# Exploring substitutions in a nanobody against an extradiol dioxygenase

The target was an extradiol ring-cleavage dioxygenase from Actinomycetota.

Target sequence: MSLDRFNPDLAVHRLVQELKRDRILREEFERDPAAVAERSGLSAAEVAAIRGRDFKALFELGMHPFLLGQLSRLIFGTTEGTATSAAAEALVASLRGEDAPAS

Starting nanobody, numbered sequentially along the chain: QVQLVESGGGLVQAGGSLRLSCAASGITGTLIAMGWYRQAPGKERELVAGILIPIDRSYYADSVKGRFTISRDNAKNTVYLQMNSLKPEDTAVYYCAADILRPDDGFYWGQGTQVTVSS

In silico complex, binder last:
């Protein structure tokens, strides 16, 4: 089985914590995740993965698996049950290398 | 409602082994990850090992790679941590954690189990 290492120094880890604490930043992130990621000092690889909803790439960069679900929720928005299902489906599909199911 | 119950902690001599268990109950939503953090006195809680449930992939902190093995009982929402070649620096309270995708923040912790490794 894979013994992948996570990278505690990835800037996306800090961004997720900031987004959880700051509603205004979270709203900005929902509108333009890549712009917020870029100005928060994330690497080009992290920004590209966020722009493309490429959770597998984030996992492979060493993102903390316990934060992947939280990030998917933040990208898809926090207020509707449909968004939570879409976030879960997109996360699972990305990790498996599949296209996300339609809506 | 969501409850995480750890067991298996204790006192062991350096070089020894322990096996931790975490049983989850009351889960609503999509279970994304389960695993273990630890916290030594005066330090921040740190990741030890986890499993990414949808693809059944394990991951480890560098400090435990090769010594600890995480596994899951597919039928029971239970994860295990086999800890081998224990060192005094592994001494900590070990917490089970779960990330469950649901409308509110769905990160859950157990109450912790003490692991003490004496030299």
């Amino acid at each position: 089985m894979s013994l992948d290492r996570f990278n505690p120094d990835l800037a996306v880890h800090r961004l997720v914590q900031e987004l959880k604490r700051d509603r205004i930043l979270r709203e900005e992130f929902e509108r333009d995740p890549a712009a917020v990621a870029e100005r928060s000092g994330l690497s080009a690889a992290e920004v590209a993965a966020i722009r493309g909803r490429d959770f597998k790439a984030l996992f492979e960069l060493g993102m903390h698996p316990f934060l992947l679900g939280q990030l998917s929720r933040l990208i898809f928005g926090t207020t509707e049950g449909t968004a939570t299902s879409a976030a879960a489906e997109a996360l699972v599909a990305s990790l498996r290398g599949e296209d996300a199911p339609a809506s | 409602q969501v409850q995480l119950v750890e067991s298996g902690g204790g006192l062991v001599q350096a070089g020894g082994s322990l096996r931790l268990s975490c049983a989850a109950s009351g889960i609503t939503g999509t279970l994304i990850a389960m695993g273990w953090y630890r916290q030594a006195p005066g330090k921040e809680r740190e990741l030890v090992a986890g499993i990414l449930i949808p693809i059944d992939r394990s991951y480890y902190a560098d400090s435990v790679k090769g010594r600890f093995t995480i596994s899951r009982d597919n039928a029971k929402n239970t994860v295990y941590l086999q800890m081998n070649s224990l060192k005094p620096e592994d001494t900590a309270v070990y917490y089970c954690a779960a990330d469950i995708l649901r409308p509110d923040d769905g990160f859950y912790w157990g109450q912790g189990t003490q692991v003490t490794v004496s030299s």

Every structure and outcome here came from computation, and none was measured in an experiment.

## Trial 1: I32N and D99N

Against the starting design, I32N with D99N likely lost on predicted binding. In the binder, I32 of CDR1 had rested against target L91, and D99 of CDR3 against target F66. The variant could not be placed reliably. A polar amide may be a poor partner for leucine, but neither substitution was tested alone.

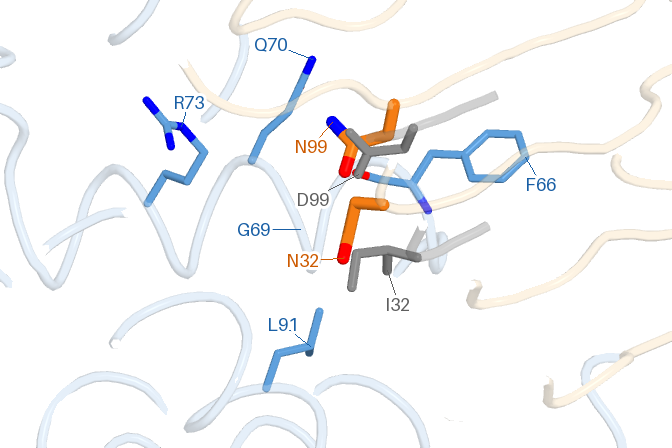
I32N and D99N near target F66 and L91, with old side chains gray, new ones orange and target residues blue. Each close-up shows one of several predicted models, with close polar atoms joined by dashes; only those that persist from model to model count as bonds in the text.

## Trial 2: Y59R

The Y59R variant was predicted to keep about the starting affinity and was not adopted. The CDR2 tyrosine had touched target D4, P65 and F66. Arginine hydrogen-bonded to the target backbone at L3, R5 and F59, but the binder lost hydrogen bonds to target H64 and R96, perhaps cancelling the benefit.

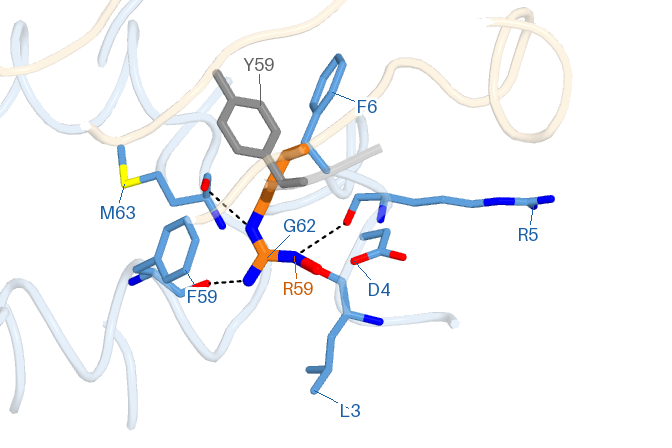
Y59R with target L3, R5, F6 and F59.

## Trial 3: F107L

F107L modified the binder's CDR3, and predicted affinity held steady, so the starting design stayed. Leucine met target F66 just as phenylalanine had, suggesting that this contact did not need an aromatic ring.

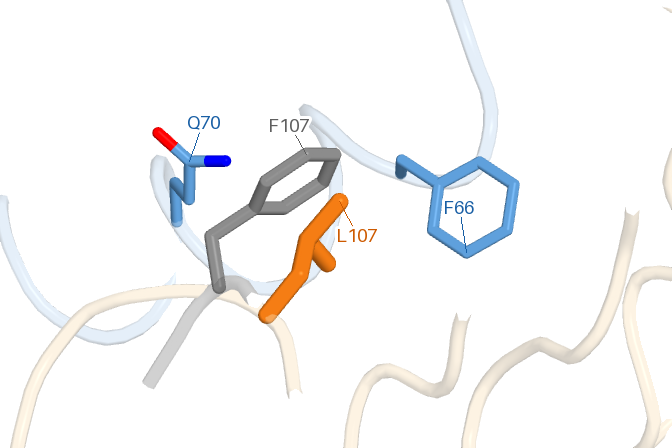
F107L beside target F66 and Q70.

## Trial 4: I32F

Compared with the starting design, I32F likely lost on computed binding. The larger side chain kept target L91 and reached G69 and L95, but other contacts disappeared, including binder T30 with target A88 and binder L101 with target G69. The ring may have crowded its neighbours.

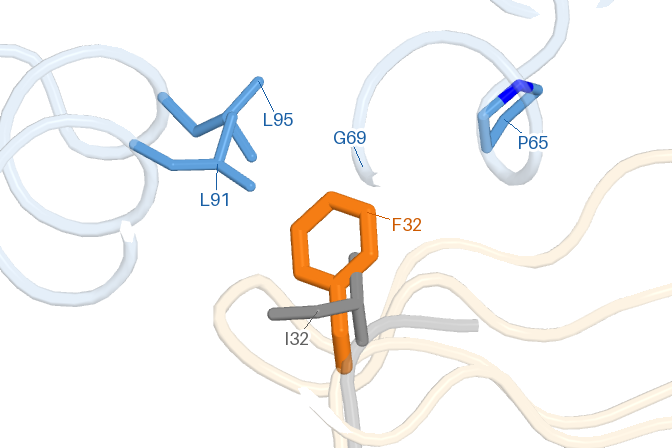
I32F among target P65, G69, L91 and L95.

## Trial 5: P54W and R57Y

The variant with P54W and R57Y was predicted to lose a great deal of affinity. In CDR2, P54 had sat against target V92 and made a backbone hydrogen bond to R96, while R57 only grazed target D4 and F59. No dependable pose emerged afterward. Replacing a rigid proline with bulky tryptophan could have distorted the loop, though this trial could not separate the substitutions.

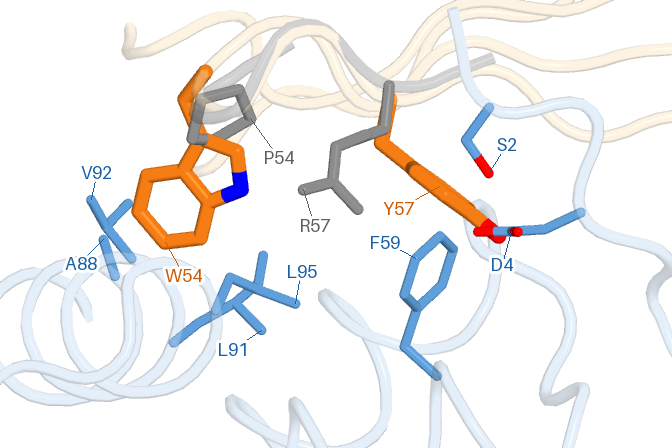
P54W and R57Y laid onto the earlier design's pose, near target D4, F59, V92 and L95.

## Trial 6: P103N

With P103N in CDR3, modelled affinity stayed level, and the substitution was left behind. Proline had brushed target R73 and T84, and asparagine brushed only T84. Binder R102 lost its backbone hydrogen bond to target R73 at no evident net cost.

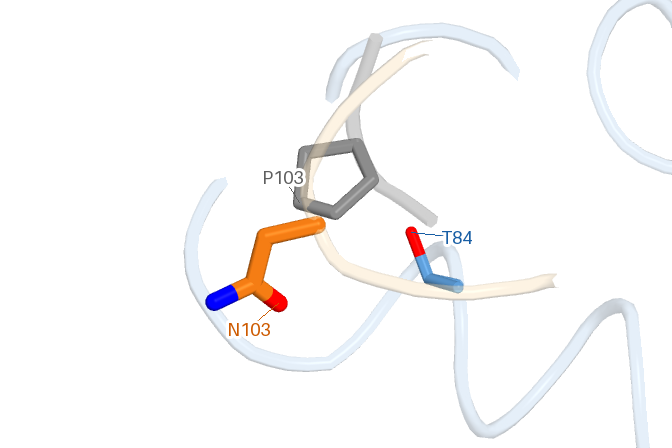
P103N next to target T84.

## Trial 7: G106D and F107V

Against the starting design, G106D with F107V likely tied on predicted binding and was not kept. Binder G106 had scarcely reached target R73, and aspartate found no lasting partner. Valine preserved the contact with target F66, again suggesting that a smaller hydrophobic residue sufficed at binder position 107.

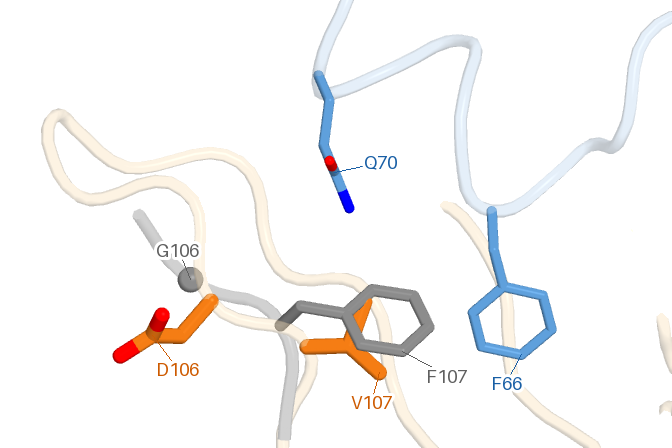
G106D and F107V with target F66 and Q70.

## Trial 8: G35R and I100V

The variant carrying G35R and I100V was expected to lose affinity sharply. G35 in CDR1 had lightly touched target F66, while I100 in CDR3 had no stable target contact. The variant's placement was uncertain. A long, charged arginine plausibly did not fit beside the target's ring, although its effect was not isolated.

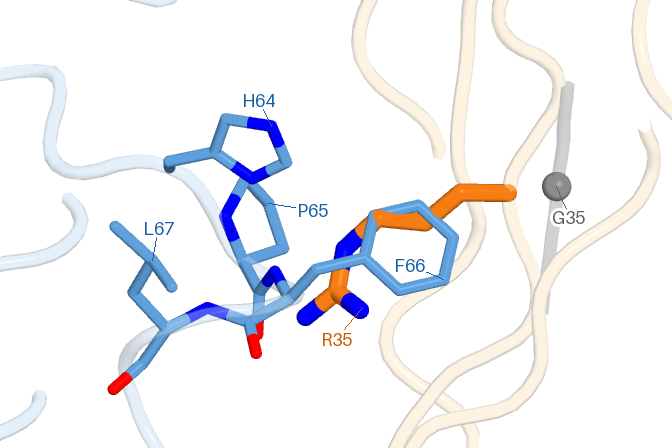
G35R laid onto the earlier design's pose, by target H64, P65, F66 and L67.

## Trial 9: L101R

L101R changed CDR3, and predicted affinity fell. Leucine had nestled against G69, R73 and A88 on the target's helices, whereas the arginine variant had no well-defined pose. Bringing a positive charge toward target R73 may have replaced useful packing with repulsion.

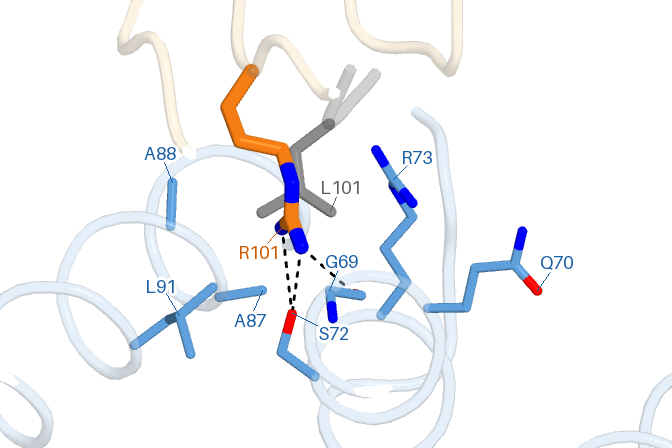
L101R among target G69, R73 and A88.

## Trial 10: Y59F

Against the starting design, Y59F likely won on predicted binding and became the best design so far. Tyrosine had contacted target D4, P65 and F66, while phenylalanine lay against target R5, F6, F59 and P65. Dropping the hydroxyl may have let the ring settle among these largely nonpolar neighbours.

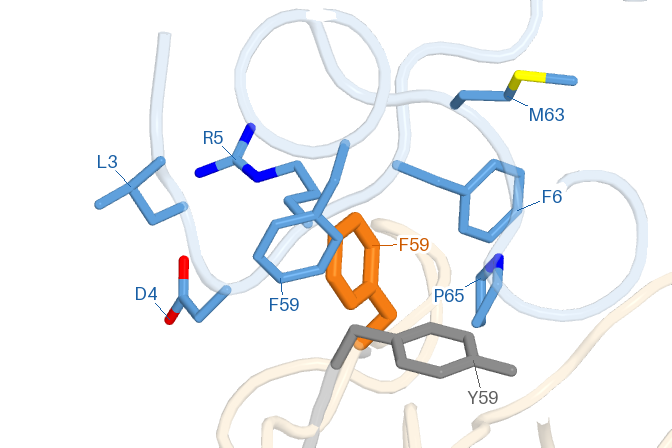
Binder Y59F with target R5, F6, F59 and P65.

## Trial 11: A97Y and G106A

Adding A97Y and G106A in CDR3 was predicted to cost the Y59F design much of its affinity. Tyrosine touched target F66 as alanine had, but binder F107 lost its hold on that ring. At binder position 106, the faint contact with target R73 faded. Crowding around target F66 was a possible cause, though the substitutions were only tested together.

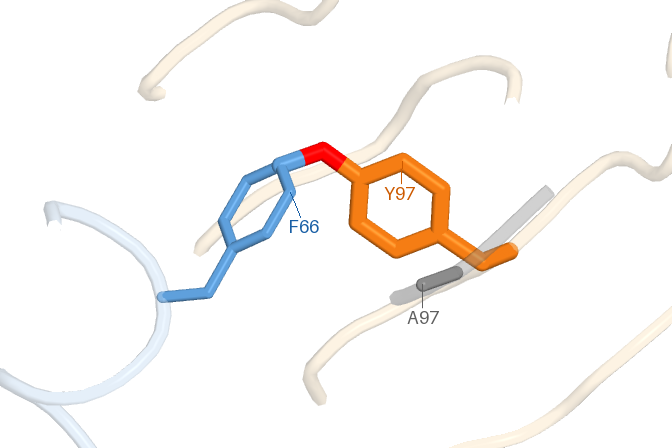
A97Y beside target F66.

## Trial 12: G50D and F107L

When the binder took on G50D and F107L, computed affinity dropped. G50 in CDR2 had only skimmed target F66. Aspartate pressed against target P65 and F66 and hydrogen-bonded to H64, while binder L47 lost contact with F66. F107L kept its F66 contact and had been neutral alone earlier, so burying a charge at position 50 seemed the likelier problem.

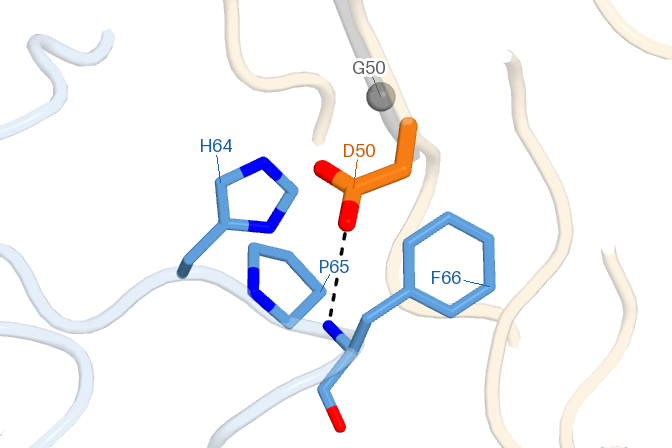
G50D facing target H64, P65 and F66.

## Trial 13: G35Y and F59P

Against the best design so far, G35Y with F59P likely lost heavily on predicted binding. No reliable pose was found. The pair added bulk where binder G35 had approached target F66 and removed the ring that met target R5, F6, F59 and P65. Either could have been damaging.

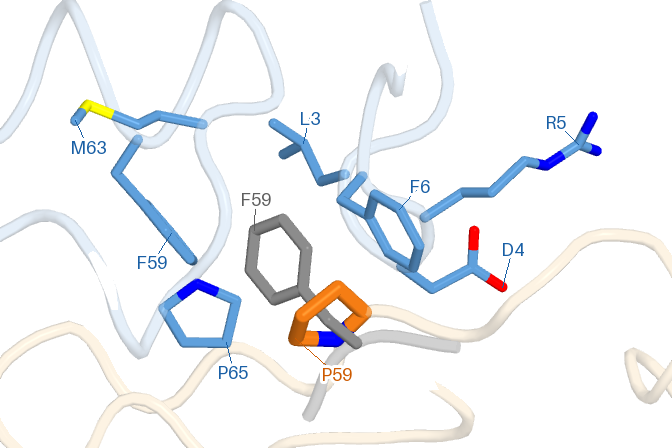
Binder F59P laid onto the earlier design's pose, near target R5, F6, F59 and P65.

## Trial 14: R57Y

The R57Y variant was predicted to gain affinity, and the substitution joined Y59F in the best design so far. By now arginine lay against target F59, and tyrosine did likewise, while binder L47 lost contact with target H64. These contacts did not explain the gain, though an aromatic partner may suit target F59 better. The result also pointed toward P54W as the trouble in trial 5.

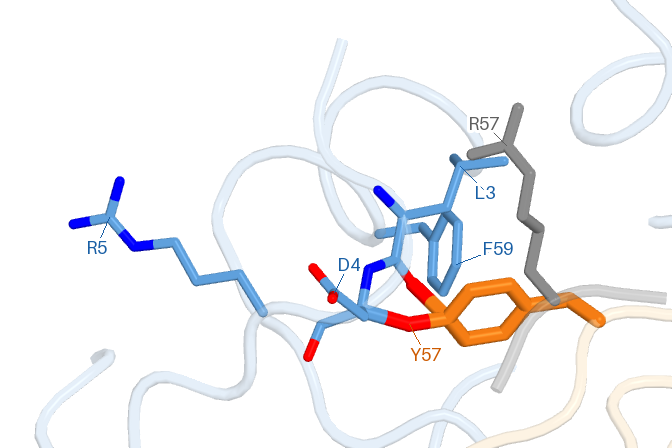
R57Y with target L3, D4, R5 and F59.

## Trial 15: A33N

A33N altered CDR1, and modelled affinity declined. Alanine had touched target F66. Asparagine kept that contact and added packing and a backbone hydrogen bond with target P65, but binder L52 separated from target L68. The new bond may not have repaid the cost of burying a larger, polar group.

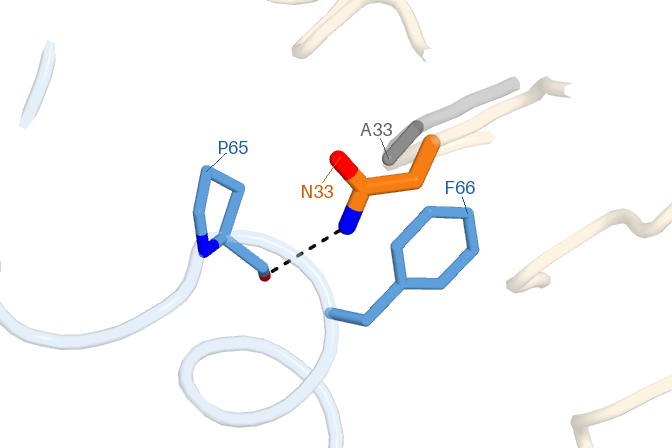
A33N beside target P65 and F66.

## Trial 16: D99Y

Set against the best design so far, D99Y likely tied on computed binding and was not carried forward. Binder D99 had by this point formed a salt bridge with target R73, whereas tyrosine leaned on target G69 and Q70. The salt bridge from binder K65 to target D4 also disappeared. New packing may have offset the lost charge pairing.

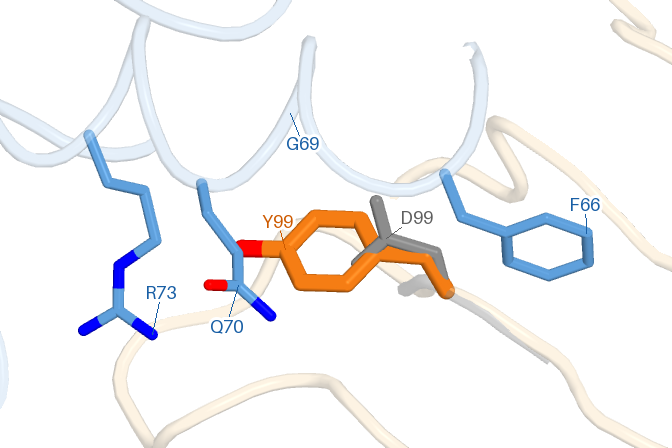
D99Y near target F66, G69, Q70 and R73.

## Trial 17: L101I and R102D

The variant with L101I and R102D was expected to gain affinity and became the best design so far. Isoleucine retained leucine's contacts with target G69, R73 and A88 and added T84 and A87. Binder position 102 kept its backbone hydrogen bond to target R73, while binder I100 lost its own and D99 gained a bond to the backbone of target G69. Broader packing, a more favorable charge near target R73, or both could have helped.

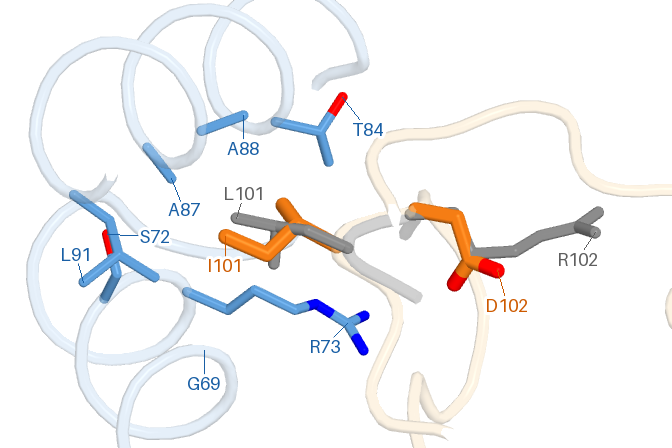
L101I and R102D among target G69, R73, T84, A87 and A88.

## Trial 18: A33N

A33N was applied to the updated binder, and predicted affinity fell again. Asparagine once more kept alanine's contact with target F66 and bonded to the backbone of target P65. Meanwhile binder L52, A97 and D99 lost their links to target L68, F66 and G69, respectively, reinforcing the impression of a tight space.

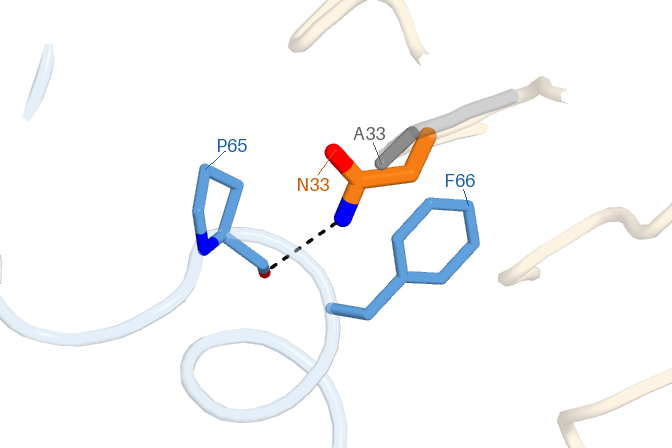
A33N with target P65 and F66.

## The design with R57Y, Y59F, L101I and R102D

The overall best design came from trial 17. Its predicted binding was far better than the starting nanobody's, and its interface was modelled with confidence.

Final sequence: QVQLVESGGGLVQAGGSLRLSCAASGITGTLIAMGWYRQAPGKERELVAGILIPIDYSFYADSVKGRFTISRDNAKNTVYLQMNSLKPEDTAVYYCAADIIDPDDGFYWGQGTQVTVSS

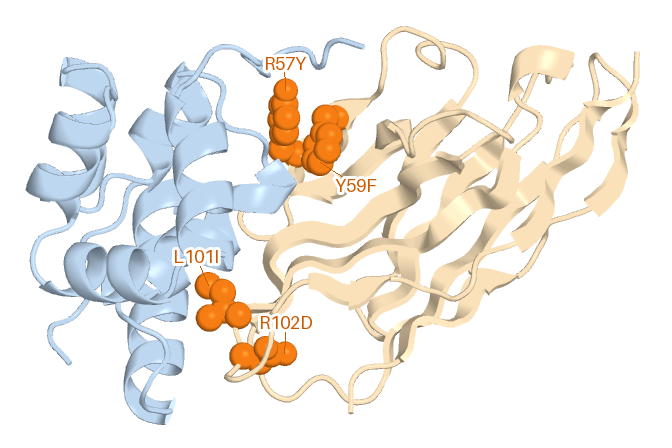
The whole final complex, with the target pale blue, the binder pale orange and the side chains that differ from the start as orange spheres.

## What this target wants from a binder

The predictions favored a largely hydrophobic grip around target F66, supplied by binder A33, Y37, L47, F59, A97 and F107. Small residues seemed to suit binder positions 33, 35, 50 and 97, while position 107 tolerated leucine or valine.

In CDR2, they favored tyrosine at 57 against target F59 and phenylalanine at 59 against target P65, with binder L52, P54 and I55 gathered around target L95. Binder I32 suited target L91 better than a larger ring did. In CDR3, the preferred combination was a branched hydrophobic residue at 101 and an acidic one at 102, near target R73.

The predictions argued against bulky or polar additions at the small positions around target F66, arginine at binder position 101, and probably tryptophan in place of binder P54. Extra hydrogen bonds brought no predicted advantage when they came with disrupted packing around the hydrophobic core.